The site on ribonuclease H considered here poses a mixed chemical problem. Its helices and loops present aromatic rings, which favor nonpolar cover, alongside lysine and arginine side chains, which favor water or an opposite charge. A binder must accommodate both, and the binder here is a nanobody (VHH).

Target sequence: MSPEHPEGDYAYTDGSSLENANPNGGPGGVGVHARINGEIKEWGIGYHKTTNNRMEIRAVIFILEQFEEPTKITVFTDSQYTIDAITKWIHGWKRNNWITGAGLPVKNKDLFEKLDALMKLHDVTLSKVKGHSGIPGNEAADKLAGDAARAPTMDDEGFIPPSQQPKPPPGYTPWWKQRKK

Starting nanobody: QVQLVESGGGLVQAGGSLRLSCAASGFTFSTYTMAWFRRAPGKEREFVAAITGNGDTTYYTDSVKGRFTISRDHAKNTVSLQMNSLRPEDTAVYYCARLYEEVPDLTESYVDYWGQGTRVTVSA

Modelled complex:
């Protein structure tokens, strides 16, 4: 059973990764199924080394970058990570100079800064769709992402393997433990 | 589907020890921060301990430092809480919790998924 689509422009986005557990990343893909000005458009973009979460974020960035002017669009994703990050966590990150609760630099800051700018430029409704739920647009995006992951063509600029991520300084106290009312 | 299943709770005398275990399934265990929270009778749920996805960094609430040790086993997809020198004020339902490593802090409002809880009662 497919939900009714909103009037106007919409996109289903999905990210895929073939080696989700690999700390150094692996092949991944972005898949987008969109209706823009009444026409269905689809994209699949494969990346050599990345993560599933980066592909989920990049899929939303990708569709928003297709517009030359401020646009009203509904974007569907099955990534609660992406939704929570851009609608909730980003406020805490900005307040704490992009340091996580664990005292680490925020992963994917490069992409979240770009997405934040795009969200401010466009009138975006970012909606959750359940993965693998039988919704045709979401299944199309999922297939595009998976196919792209198996044929990567791009380097994921800004991807830093976990083995190269900075560690917290010795003796670091999480900022949330330092904040009293 | 994500599952977090706690075990190891029970009744113990003050000064005793318990080891809680949380079996995780349905997700890539190594990429998440895992935590224990607890809810004492009549109180709000509070943070107890956390361990980062790679296991390198641990955090503890002040009242349990030196007494509790959190650890994780990537081969078994389990997170454990060794609780030593237990006190009556440690009496609570203990919850296993999953958080993305990117969360801005380690409070319950950022917990992505909760276990069902396991009851620990410490008698005088």
């Amino acid at each position: 059973m497919s939900p009714e689509h909103p009037e106007g422009d919409y996109a289903y986005t999905d990210g895929s990764s073939l080696e989700n557990a690999n700390p150094n990343g692996g092949p991944g893909g972005v898949g987008v199924h969109a209706r823009i000005n009444g026409e269905i458009k689809e994209w699949g973009i494969g990346y050599h080394k990345t993560t599933n979460n980066r592909m989920e974020i990049r899929a939303v960035i990708f569709i928003l970058e297709q517009f030359e002017e401020p646009t009203k669009i509904t974007v569907f994703t099955d990534s609660q990570y992406t939704i929570d990050a851009i609608t909730k966590w980003i406020h805490g990150w900005k307040r704490n100079n992009w340091i996580t609760g664990a005292g680490l630099p925020v992963k994917n800051k490069d992409l979240f800064e770009k997405l934040d700018a795009l969200m401010k430029l466009h009138d975006v409704t970012l909606s959750k769709v359940k993965g693998h739920s039988g919704i045709p647009g979401n299944e199309a995006a999922d297939k595009l992402a998976g196919d792209a992951a198996r044929a990567p063509t791009m380097d994921d600029e800004g991807f830093i393997p976990p083995s190269q991520q900075p560690k917290p300084p010795p003796g670091y106290t999480p900022w949330w433990k330092q904040r009293k009312k | 589907q994500v599952q977090l299943v706690e075990s190891g709770g029970g009744l113990v005398q003050a000064g005793g020890s318990l080891r809680l275990s949380c079996a995780a399934s349905g997700f890539t265990f190594s990429t998440y921060t895992m935590a224990w929270f607890r809810r004492a009778p009549g109180k709000e749920r509070e943070f107890v301990a956390a361990i980062t996805g790679n296991g390198d960094t641990t955090y503890y609430t002040d009242s349990v430092k030196g007494r509790f040790t959190i650890s994780r086993d990537h081969a078994k997809n389990t997170v454990s809480l060794q609780m030593n020198s237990l006190r009556p004020e440690d009496t609570a339902v203990y919850y296993c919790a999953r958080l993305y490593e990117e969360v801005p802090d380690l409070t319950e409002s950022y917990v992505d998924y909760w276990g069902q809880g396991t009851r620990v009662t410490v008698s005088a």

All structures and outcomes below come from a structural model, so they are plausible predictions that no measurement has checked. Residues are numbered sequentially along each chain, without an antibody numbering scheme.

In the starting design, CDR3 lies against target Y81, K88, W89, W175 and W176 and pairs its backbone with target G101. CDR2 and the framework add contacts around target A102, P174, W176 and K177. Each candidate makes one swap in the best design so far and is compared with it.

## Position 103: serine

Swapping V to S at position 103, in CDR3, reduces predicted binding. The valine rests against target W89, while its backbone hydrogen-bonds to that of target G101. With serine, the model cannot place the nanobody reliably. A small polar side chain is probably a poor cover for the tryptophan ring, and valine stays.

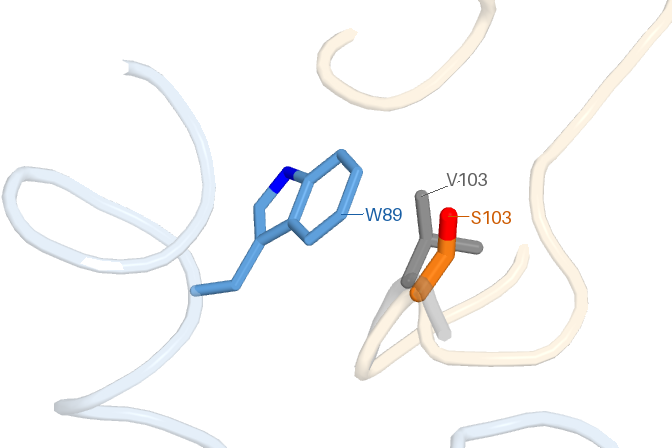
V to S at position 103 beside target W89, with the old side chain in gray, the new one in orange and the target in blue. These views use one predicted model apiece and draw its polar contacts as dashes; only those that persist from model to model count as bonds in the text.

## Position 59: phenylalanine

In CDR2, Y to F at position 59 is computed to be favorable. The tyrosine contacts target A102 and P174 and hydrogen-bonds to the A102 backbone. Phenylalanine gives up that bond but keeps both packing contacts, suggesting that the hydroxyl does not repay the cost of leaving water. This candidate becomes the best design so far.

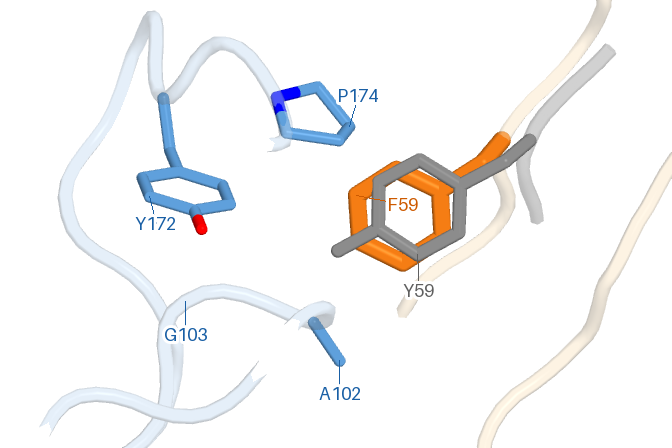
Y to F at position 59, with target A102, G103, Y172 and P174.

## Position 105: lysine

With D to K at position 105, predicted binding is essentially unchanged. In CDR3, the aspartate lies against target W176. Lysine reaches both target W175 and W176, but brings its positive charge near target R95. The added packing and the repulsion may cancel, and aspartate is retained.

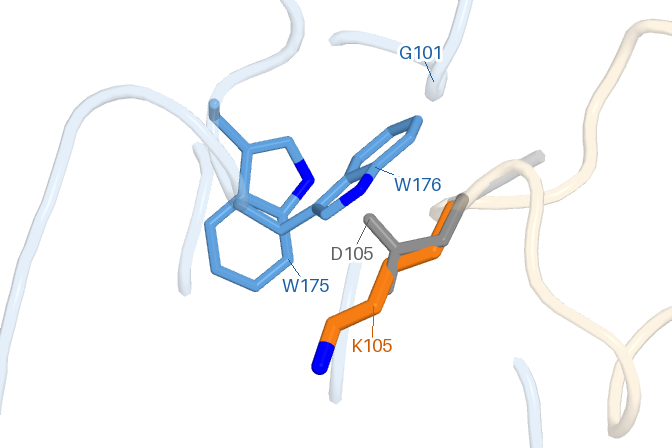
D to K at position 105, with target G101, W175 and W176.

## Position 106: serine

The swap of L to S at position 106 is expected to reduce affinity sharply. This CDR3 leucine sits against target W176, and the serine candidate has no dependable bound arrangement. Serine likely offers too little nonpolar surface to so large a ring. The swap is dropped.

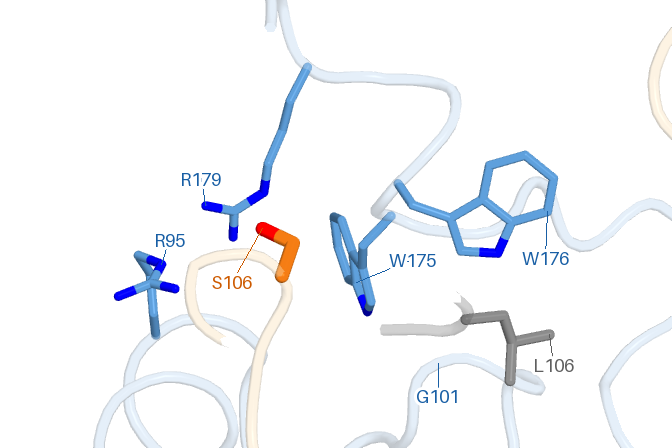
L to S at position 106, overlaid on the earlier design's pose, with target R95, G101, W175, W176 and R179.

## Position 110: arginine

For Y to R at position 110, computed binding goes far down. The tyrosine, late in CDR3, packs against target K88 and W89. The arginine candidate's placement is uncertain, but trading a ring for a positive charge near a lysine could both weaken packing and add repulsion. Tyrosine is kept.

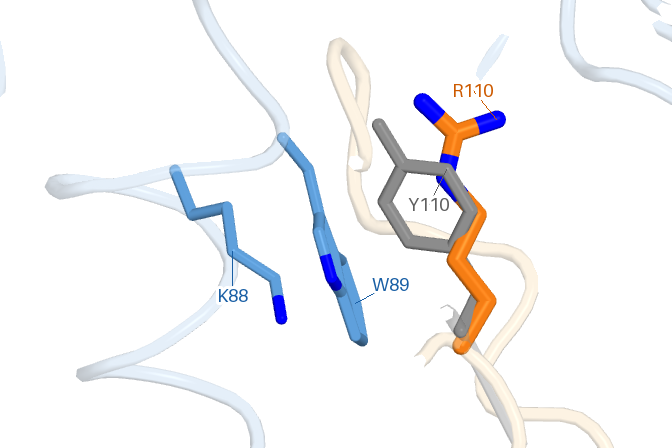
Y to R at position 110, overlaid on the earlier design's pose, with target K88 and W89.

## Position 28: tyrosine

In CDR1, T to Y at position 28 is computed to be strongly unfavorable. The threonine contacts target A21, away from the aromatic patch. With tyrosine, the model settles on no clear complex. The ring may be too bulky here, although no contacts confirm this, and threonine remains.

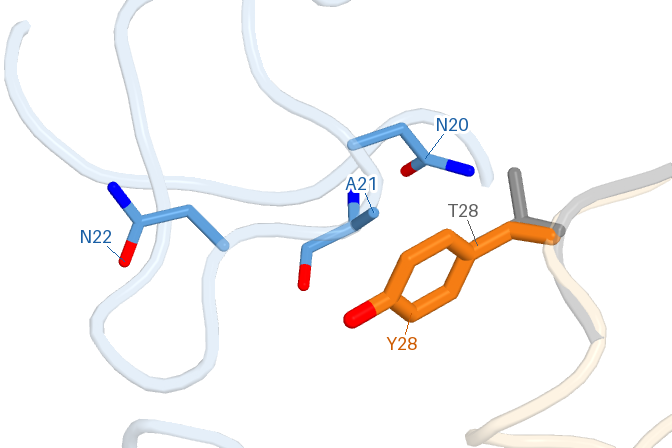
T to Y at position 28, overlaid on the earlier design's pose, with target N20, A21 and N22.

## Position 103: alanine

Changing V to A at position 103 greatly reduces predicted binding. Valine's contacts with target W89 and G101 give way to an uncertain pose. Alanine is nonpolar yet loses ground as serine does, so the size and branching of valine probably matter. The swap is not carried forward.

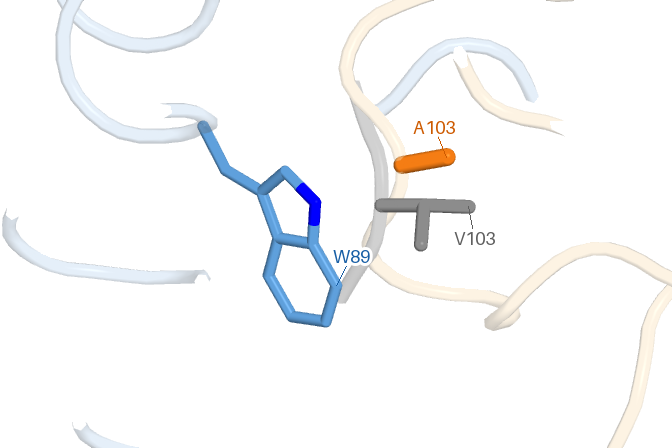
V to A at position 103, with target W89.

## Position 104: valine

Swapping P to V at position 104 is expected to reduce affinity severely. This CDR3 proline nestles against target W89, G92 and W93, with a backbone hydrogen bond to target G101. The valine candidate cannot be positioned with confidence. Valine is similar in size but lacks the ring that restrains the backbone, which may hold this loop in shape. Proline stays.

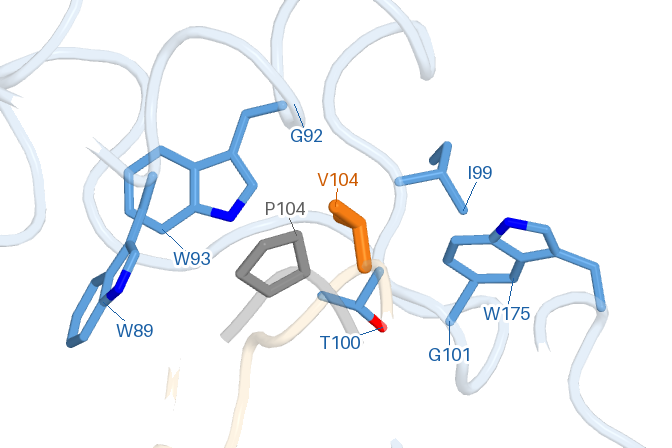
P to V at position 104, with target residues including W89, G92, W93 and G101.

## Position 107: valine

With T to V at position 107, computed binding goes down. The CDR3 threonine has no consistent target contact, and valine only grazes target R179. Elsewhere, binder D105 gains a salt bridge to R179, while binder Y110 loses its packing against target K88. The loop may be adjusting at a net cost, and the swap is set aside.

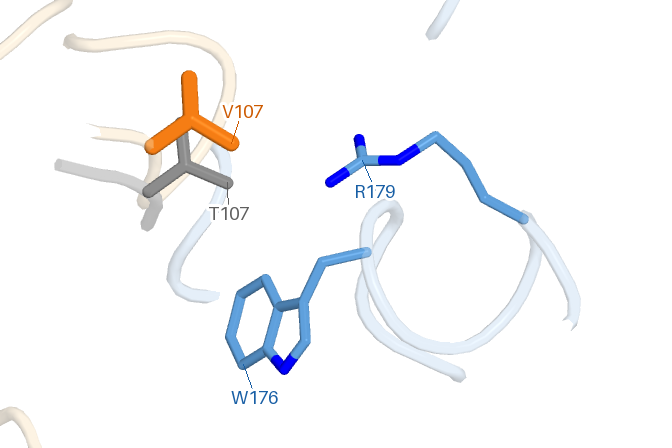
T to V at position 107, with target W176 and R179.

## Position 106: phenylalanine

Changing L to F at position 106 improves predicted binding. Leucine contacts only target W176, whereas phenylalanine also reaches target G101 and A102. The broader ring appears to bridge the tryptophan and the neighboring loop, outweighing a lost hydrogen bond between binder E102 and target Y81. Together with the serine result, this points to a preference for a large nonpolar side chain. The best design so far now carries F59 and F106.

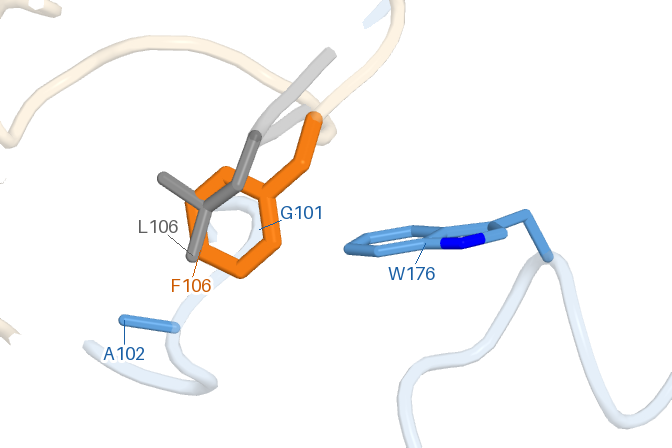
L to F at position 106, with target G101, A102 and W176.

## Position 104: valine alongside F106

Repeated in this background, P to V at position 104 is again computed to be highly unfavorable. Proline here holds its earlier contacts plus a backbone hydrogen bond to target W175, while valine again yields no trustworthy pose. The added packing from binder F106 apparently cannot compensate, so proline is retained.

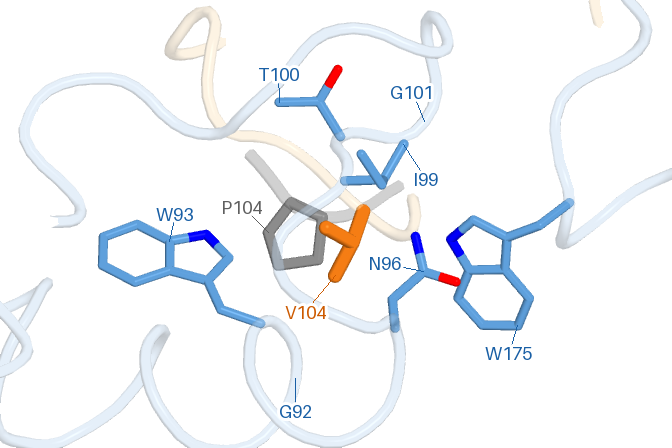
P to V at position 104, with target residues including G92, W93, G101 and W175.

## Position 100: aspartate

In CDR3, Y to D at position 100 is expected to enhance affinity. Tyrosine lies against target Y81 and W89, and aspartate keeps only the W89 contact. Binder E102 also leaves Y81 and gains a hydrogen bond to the backbone of target K107. That bond may help, as may a negative charge near a lysine-rich surface, although the contacts do not fully explain the gain. The swap joins the best design so far.

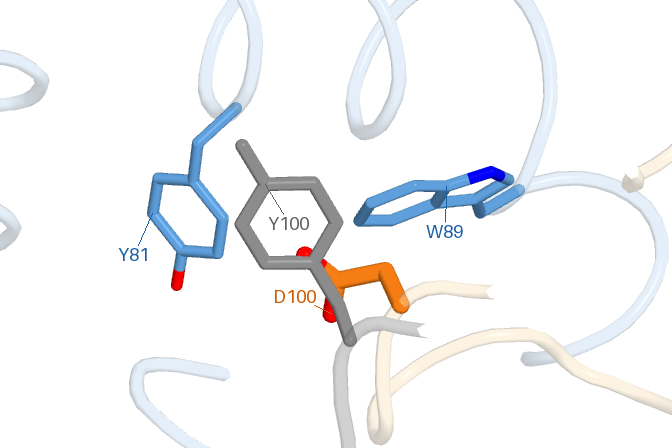
Y to D at position 100, with target Y81 and W89.

## Position 33: leucine

Swapping T to L at position 33 leaves predicted binding about the same. The CDR1 threonine makes no lasting contact, and leucine merely brushes target A102. A salt bridge appears between binder D62 and target K180 without evident benefit. Threonine is kept.

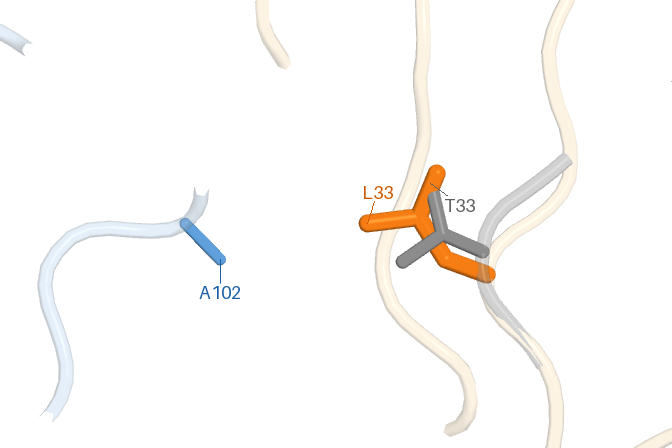
T to L at position 33, with target A102.

## Position 104: tyrosine

With P to Y at position 104, computed binding goes down steeply. The nanobody shifts, and tyrosine abandons proline's place against target W89, G92 and W93. It lies instead against target L104, K107 and P168, with backbone hydrogen bonds to target T100 and A102. New contacts form elsewhere, but binder D100 and E102 lose target W89, and binder F59 loses target A102. As with valine, the likely cause is the loss of proline's compact, rigid shape. The swap is discarded.

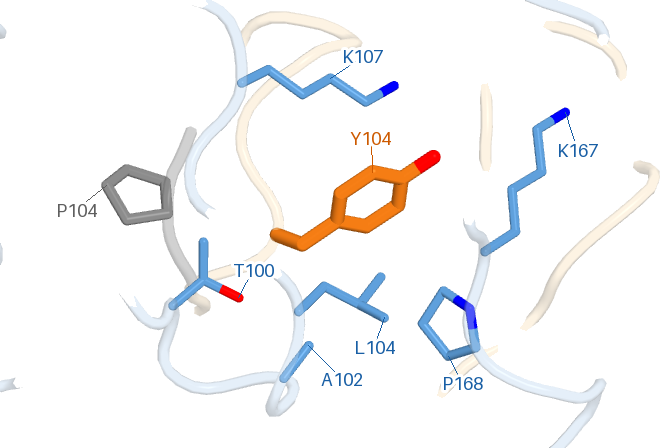
P to Y at position 104, with the old binder overlaid on the new pose near target T100, A102, L104, K107 and P168.

## Position 52: glutamine

In CDR2, T to Q at position 52 greatly reduces predicted binding. Threonine only skims target A102, whereas glutamine packs against it. The contacts do not explain the loss, though a longer polar side chain may be hard to accommodate here. Threonine stays.

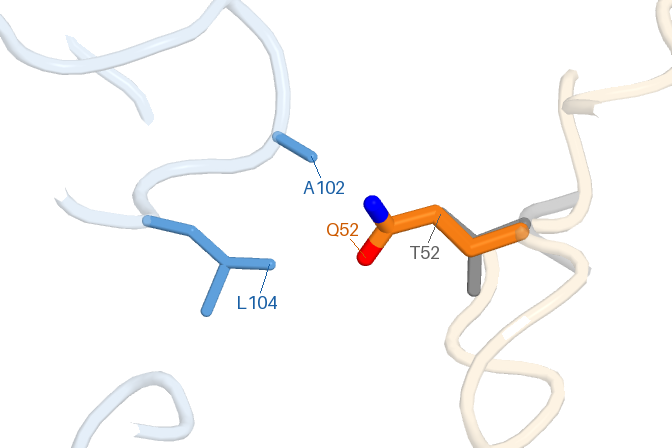
T to Q at position 52, with target A102 and L104.

## The resulting design and the target's preferences

The best design overall combines Y to F at position 59, L to F at position 106 and Y to D at position 100. Its predicted binding is much improved over the start, and its interface is modelled with confidence.

Final nanobody: QVQLVESGGGLVQAGGSLRLSCAASGFTFSTYTMAWFRRAPGKEREFVAAITGNGDTTFYTDSVKGRFTISRDHAKNTVSLQMNSLRPEDTAVYYCARLDEEVPDFTESYVDYWGQGTRVTVSA

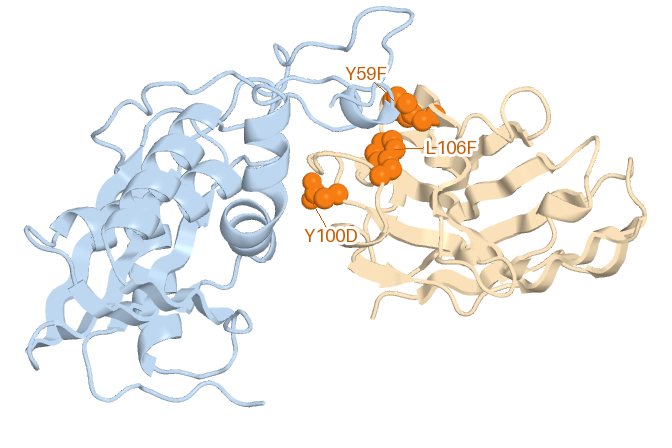
The whole final complex, with the target in pale blue, the binder in pale orange and the side chains that differ from the start as orange spheres.

The predictions favor a CDR3 that fits closely around the target's tryptophans and pairs its backbone with target G101. Binder positions 103, 104, 106 and 110 carry this interface. They call for a branched nonpolar valine at 103 against target W89, proline at 104 against target W89, G92 and W93, a large hydrophobic ring at 106 against target W176, and tyrosine at 110 against target K88 and W89. In support, binder position 59 favors a ring without a hydroxyl, and position 100 favors aspartate over tyrosine. Lysine at 105 and leucine at 33 are tolerated without gain.

The predictions disfavor shrinking binder residues 103 or 106, replacing the proline at 104, or placing arginine at 110. They also disfavor enlarging the threonines at 28 and 52 or making the one at 107 nonpolar, so a position with little target contact is not necessarily free to change.